# Designing a nanobody against DNA polymerase V

The target is DNA polymerase V from Gammaproteobacteria, possibly a single domain of it: MQVTLLKPREALSYQPLPLYSSSVPAGFPSPADDYIEDSLDLNEYLIKHPSSTFFARASGLSMVNAGIMDNALLVVDRSIDPQHEDIVIAAVDGELTCKILDKQASVLRAANISFAPIPISEETDCIIQGVVTHVINKLCTRS

The starting nanobody, numbered sequentially along its chain: EVQLVESGGGVVQPGGSLRLSCVASRINYGLGVMAWYRQTPGNQRDWLATIFWRDSTNYADSVKGRFTVSRDNAKNTVYLQMNSLRPEDTALYYCRDKLYNYWGQGTLVTVSS

Here is the predicted structure of the unmutated complex.
Amino acid sequence: MQVTLLKPREALSYQPLPLYSSSVPAGFPSPADDYIEDSLDLNEYLIKHPSSTFFARASGLSMVNAGIMDNALLVVDRSIDPQHEDIVIAAVDGELTCKILDKQASVLRAANISFAPIPISEETDCIIQGVVTHVINKLCTRS
Amino acid sequence: EVQLVESGGGVVQPGGSLRLSCVASRINYGLGVMAWYRQTPGNQRDWLATIFWRDSTNYADSVKGRFTVSRDNAKNTVYLQMNSLRPEDTALYYCRDKLYNYWGQGTLVTVSS
């Protein structure tokens, strides 16, 4: 899956918005305002380490079985120690890609059986850029 | 910032042995895919050996059977055991963290009588 890097703004805004809960059992009909349990600022929620976090735009279908759709926004953290089966952004021979890190087989694999794994070898320049912590898929394409 | 420091180089006679060490400092994660290279003046760096997460290894043909790469993850250290050294093994030896492209400063090995 190809990715394009996006820079976060240098100064993050604080915008807490209502966080609604759907865990209340049925039988209490009410519009959404009666179920506000907290507030959520997406910058605080998504960005745990601002100096090491960046965004990437995904392109293609190689990660679809990991829930990453075409044109998804990815939150990536460079400070996280990549673990087996983490989703990573890597530069493979200079091209940025999103893959699953397989430490047992020493490969970068897709979340799609139609795509061959990329071996981590002396012949392939493979540089890890960070661990993907969140995905945001745009479902409604009407701007 | 990760810093790699090689040590253990020196002067040894042909047929001798040396053990090189590469210590990773300021690392906040475990060692990943680590490799050894060497370089003579005026030449490109030559790949020698790689060790992967599960301690599987791969070697260049020029050093197979003579050199052994190993690691101690508790010490964040990678080793290169060099046996049956030859004059053509004289070089500056580097370790590399391949997945993050960090290099050490090198340690000099001289094989001469």

All structures and binding effects described here are computed, and none has been measured.

## CDR2 and CDR3

The first candidate, F52G, is predicted to destabilize the complex severely. The binder's F52, in CDR2, rests against target S106 and I120, and with glycine there, no reliable binding pose emerges. Removing the ring probably takes away an important packing surface.

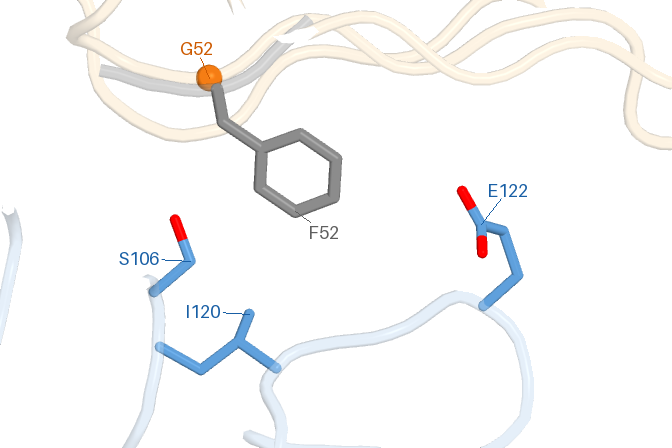
F52G laid onto the earlier pose near target S106, I120 and E122, with the old side chain gray, the new one orange and the target blue. Here and below, any dashes link polar atoms that lie close in one sampled model; the text follows the consensus of the predictions, so the two can differ.

K98R, in CDR3, is predicted to destabilize the complex. The binder's lysine hydrogen-bonds to the backbone of target S121 and T124. Arginine keeps those bonds, reaches the backbone of target C126 and forms a salt bridge with target E122. The added contacts do not explain the loss.

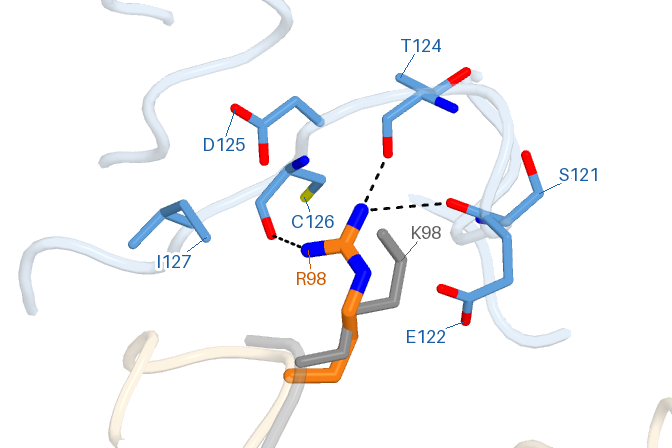
K98R with target S121, E122, T124 and C126.

Y29S+R96Q+L99K is predicted to be strongly destabilizing, and leaves no credible pose. In the current lead, binder Y29 lies against target D81, and binder R96 only grazes target D125. Binder L99 nestles among target I120, C126 and I128, pairing backbones with I128. A charged lysine plausibly suits that greasy patch poorly, but the substitutions are not tested separately.

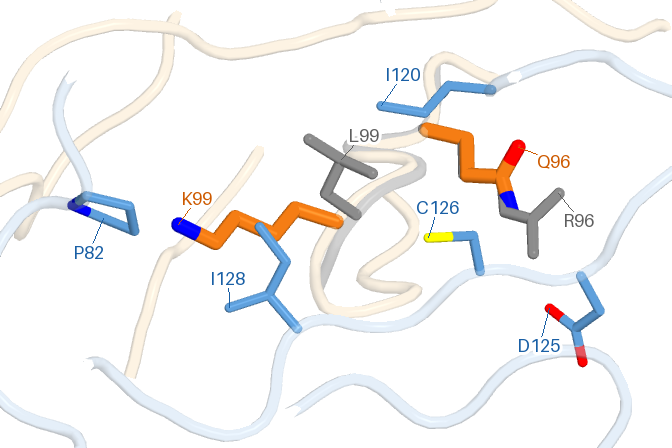
L99K and R96Q laid onto the earlier pose near target I120, D125, C126 and I128.

## CDR1 and its surroundings

Y29K is predicted to stabilize the complex and becomes the current lead. Like tyrosine, the lysine packs against target D81, and it adds a hydrogen bond to the backbone of target R78. A long, flexible, positive side chain seems well suited to reaching a backbone carbonyl beside an acidic residue.

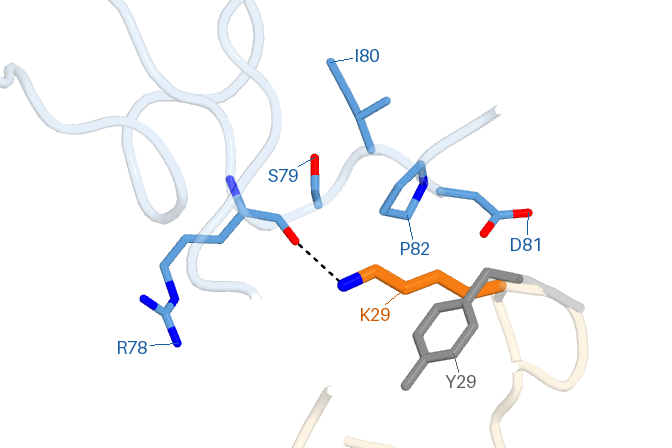
Y29K with target R78, S79 and D81.

Next door, N28D leaves predicted stability essentially unchanged and is not kept. The binder's asparagine brushes target S79 and D81, while aspartate brushes only D81. The position is probably too peripheral for the new charge to matter much.

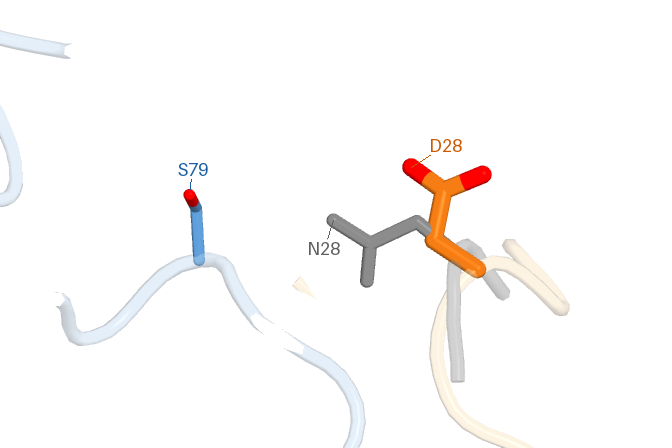
N28D beside target S79.

R96N, in CDR3, also makes no clear difference to predicted stability, so the arginine stays. Its faint contacts with target D125 and I127 disappear with asparagine, suggesting that they contribute little.

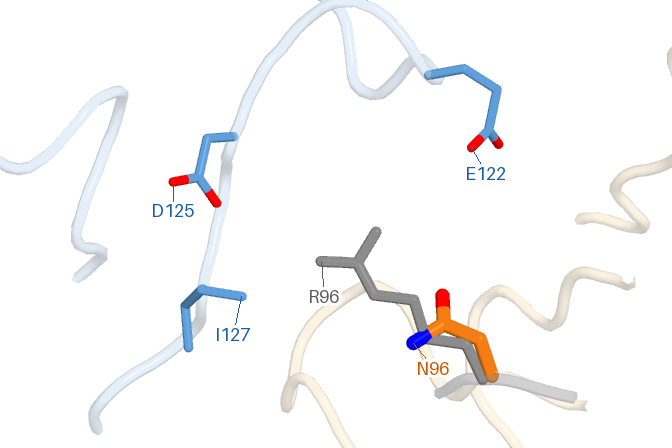
R96N with target E122, D125 and I127.

Back in CDR1, V33A is predicted to destabilize the complex sharply. The binder's valine only skims target I120, and alanine makes no lasting contact. Elsewhere, binder K29 gains packing on target S79, but binder W53 loses its hold on target L101 and S106. The valine may therefore help position CDR2.

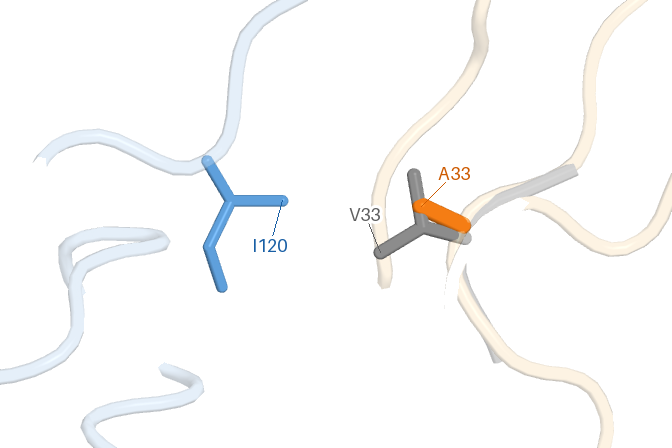
V33A near target I120.

A large destabilization is also predicted for G30F+V33E+K98Q, which yields no dependable pose. In the current lead, the backbone of binder G30 hydrogen-bonds to target D81, binder V33 borders target I120, and binder K98 bonds to the backbone of target S121 and T124. New bulk at 30, an acid beside a hydrophobic residue and the lost charge at 98 could each contribute.

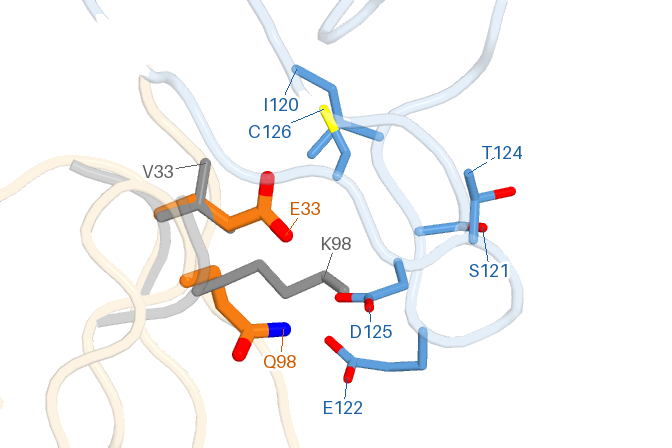
K98Q and V33E laid onto the earlier pose near target I120, S121, E122 and T124.

## CDR2 and the surface around target I120

W53Y is predicted to destabilize the complex. The binder's tryptophan spreads across target L101, K103, S106 and I120, whereas tyrosine packs only on K103. Binder V33 moves against target I120 as binder F52 loses that contact. The smaller ring apparently cannot cover the same surface.

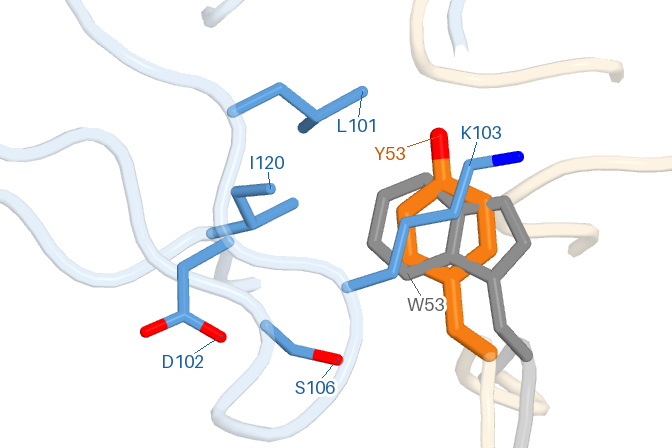
W53Y with target L101, K103, S106 and I120.

With W53D, the predicted destabilization is large, and no convincing pose remains. Aspartate might seem a partner for target K103, but it offers almost none of tryptophan's nonpolar surface for target L101 and I120. Both replacements point to a need for broad aromatic packing.

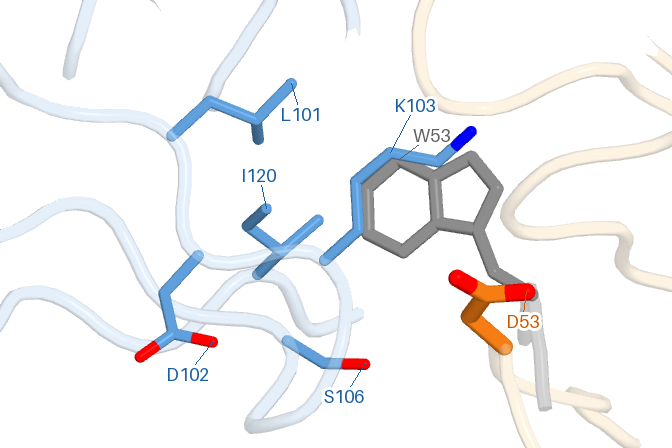
W53D with target L101, K103, S106 and I120.

G30R+A35S+F52M is predicted to make the complex less stable. The binder's R30 trades glycine's backbone bond to target D81 for a hydrogen bond to target Q83, and brings its positive charge near target K103. Binder S35 bonds to target E122, where alanine had no steady contact. Binder M52 only skims target S106 and I120, which phenylalanine packed against, and binder L99 also loses I120. Repulsion and looser packing may together outweigh the new bonds.

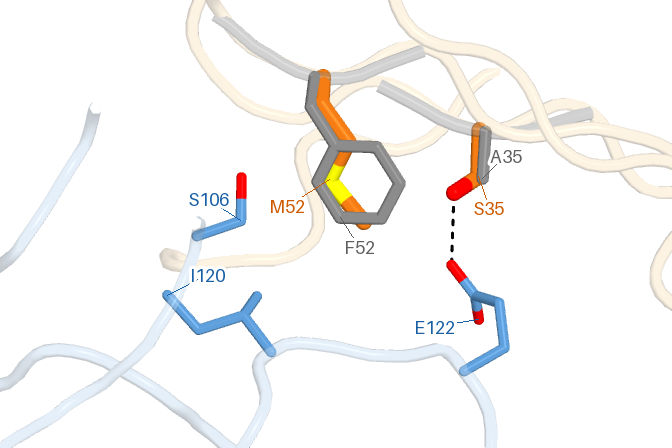
F52M and A35S with target S106, I120 and E122.

## The loop around target D81

G30S is predicted to stabilize the complex, and it joins Y29K in the current lead. The binder's serine preserves glycine's backbone hydrogen bond to target D81 and adds a side-chain bond to the same residue. A small hydroxyl group likely engages the aspartate without crowding it.

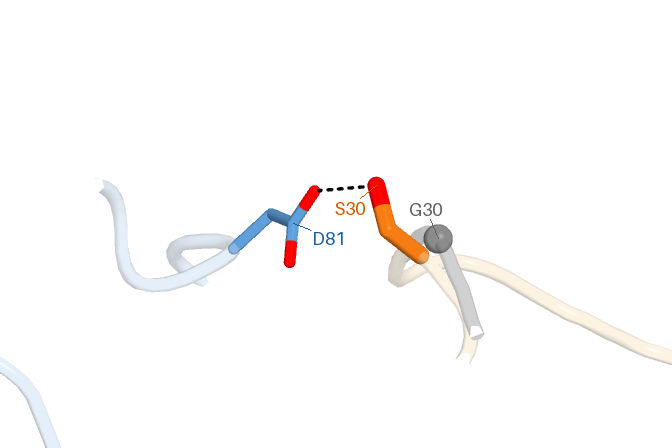
G30S with target D81.

## Across the central interface

F52Y+R54A+L99F is predicted to stabilize the complex further, and all three substitutions carry forward. The binder's Y52 keeps phenylalanine's contact with target S106, packs on S121 in place of I120, and hydrogen-bonds to the backbone of E122. Binder A54 touches target Q104, as arginine did.

At binder position 99, phenylalanine gives up leucine's contact with target I120 and reaches P82 and L101, keeping both the packing and the backbone pairing with I128. Binder K98 exchanges its bond to the backbone of target T124 for a salt bridge with E122. The new hydroxyl and wider hydrophobic coverage are plausible contributors, but no substitution can be credited alone.

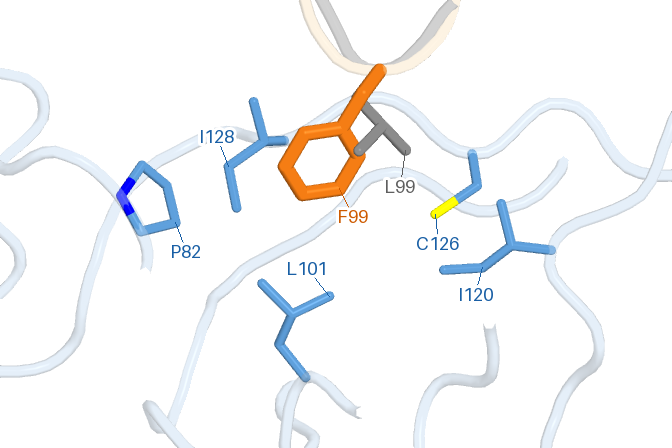
L99F with target P82, L101, I120 and I128.

Y52F+W53Y+Y100L is predicted to destabilize the complex greatly, with no trustworthy pose. It removes the binder hydroxyl that bonds to the backbone of target E122, shrinks the ring covering target L101 and I120, and replaces the tyrosine resting on target P82 and I128. W53Y was unfavorable by itself in an earlier lead, but its share here is unknown.

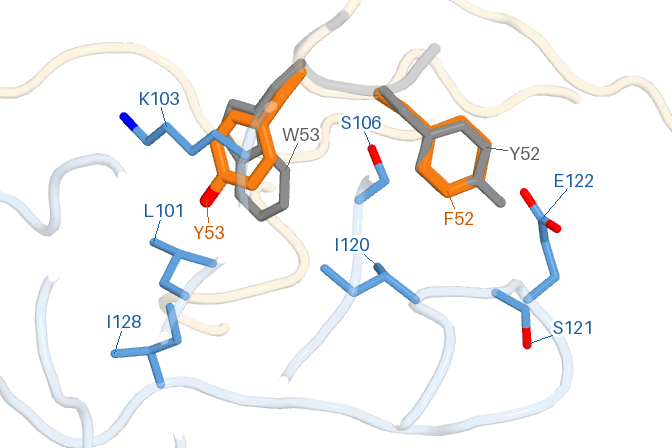
W53Y and Y52F laid onto the earlier pose near target L101, K103, S106, I120 and E122.

F99Y adds just a hydroxyl, yet is predicted to destabilize the complex drastically, and no reliable pose is found. The binder's phenylalanine sits among target P82, L101 and I128, all nonpolar. The hydroxyl may be too bulky there, or buried without a hydrogen-bonding partner.

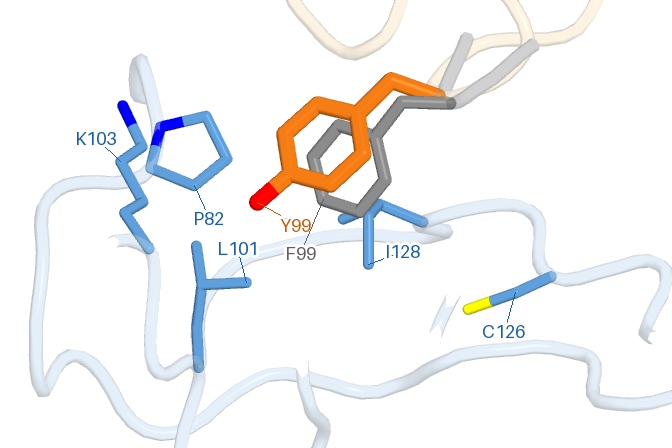
F99Y with target P82, L101 and I128.

For V33I+A54R+R96K, the prediction is a less stable complex, so the current lead stands. Binder I33 packs against target I120 more fully than valine, binder R54 touches target Q104 as alanine did, and binder K96 loses arginine's faint contact with target D125. These contacts offer no clear reason for the decline.

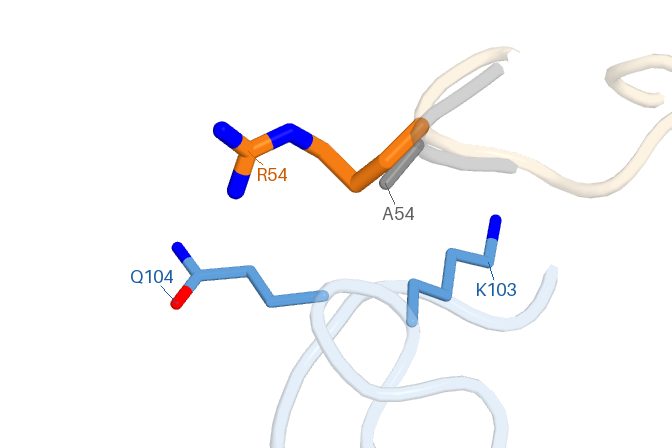
A54R with target K103 and Q104.

## What the target wants

The best design overall carries Y29K+G30S+F52Y+R54A+L99F. Its modelled interface is confident, and its complex is predicted to be far more stable than the starting one.

Its sequence is: EVQLVESGGGVVQPGGSLRLSCVASRINKSLGVMAWYRQTPGNQRDWLATIYWADSTNYADSVKGRFTVSRDNAKNTVYLQMNSLRPEDTALYYCRDKFYNYWGQGTLVTVSS

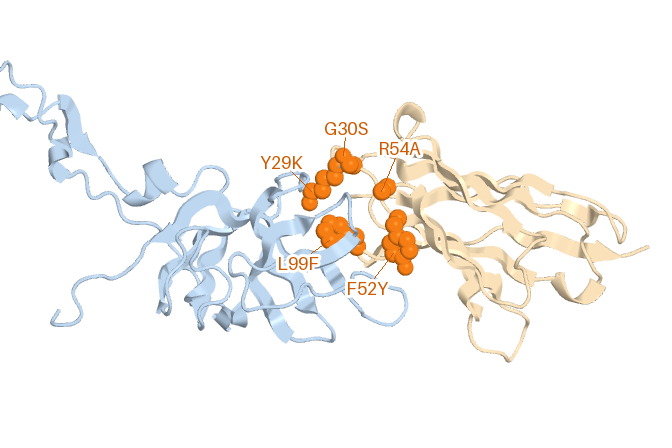
The whole final complex, with the target pale blue, the binder pale orange and side chains that differ from the start as orange spheres.

The predictions favor a hydrophobic center. Binder position 53 needs tryptophan's broad ring over target L101, K103, S106 and I120. Position 99 suits a nonpolar side chain, with phenylalanine contacting target P82, L101 and I128 while its backbone pairs with I128. Binder Y100 and N101 extend the contact along target I128 and I127, though neither was varied alone. Position 52 favors an aromatic ring, and valine at 33 appears to support this arrangement.

Around that center, the predictions favor well-placed polar groups. Binder K29 and S30 hold the target loop from R78 to D81. Target E122 takes a salt bridge from binder K98, hydrogen bonds from framework W47 and CDR2's T50, and a bond to its backbone from Y52. Binder positions 28 and 96 look more forgiving.

The predictions argue against shrinking binder positions 33, 52 or 53, putting a polar group at 99, or replacing K98 with arginine. Bulky residues at 30 are also suspect, although they were tried only in combinations.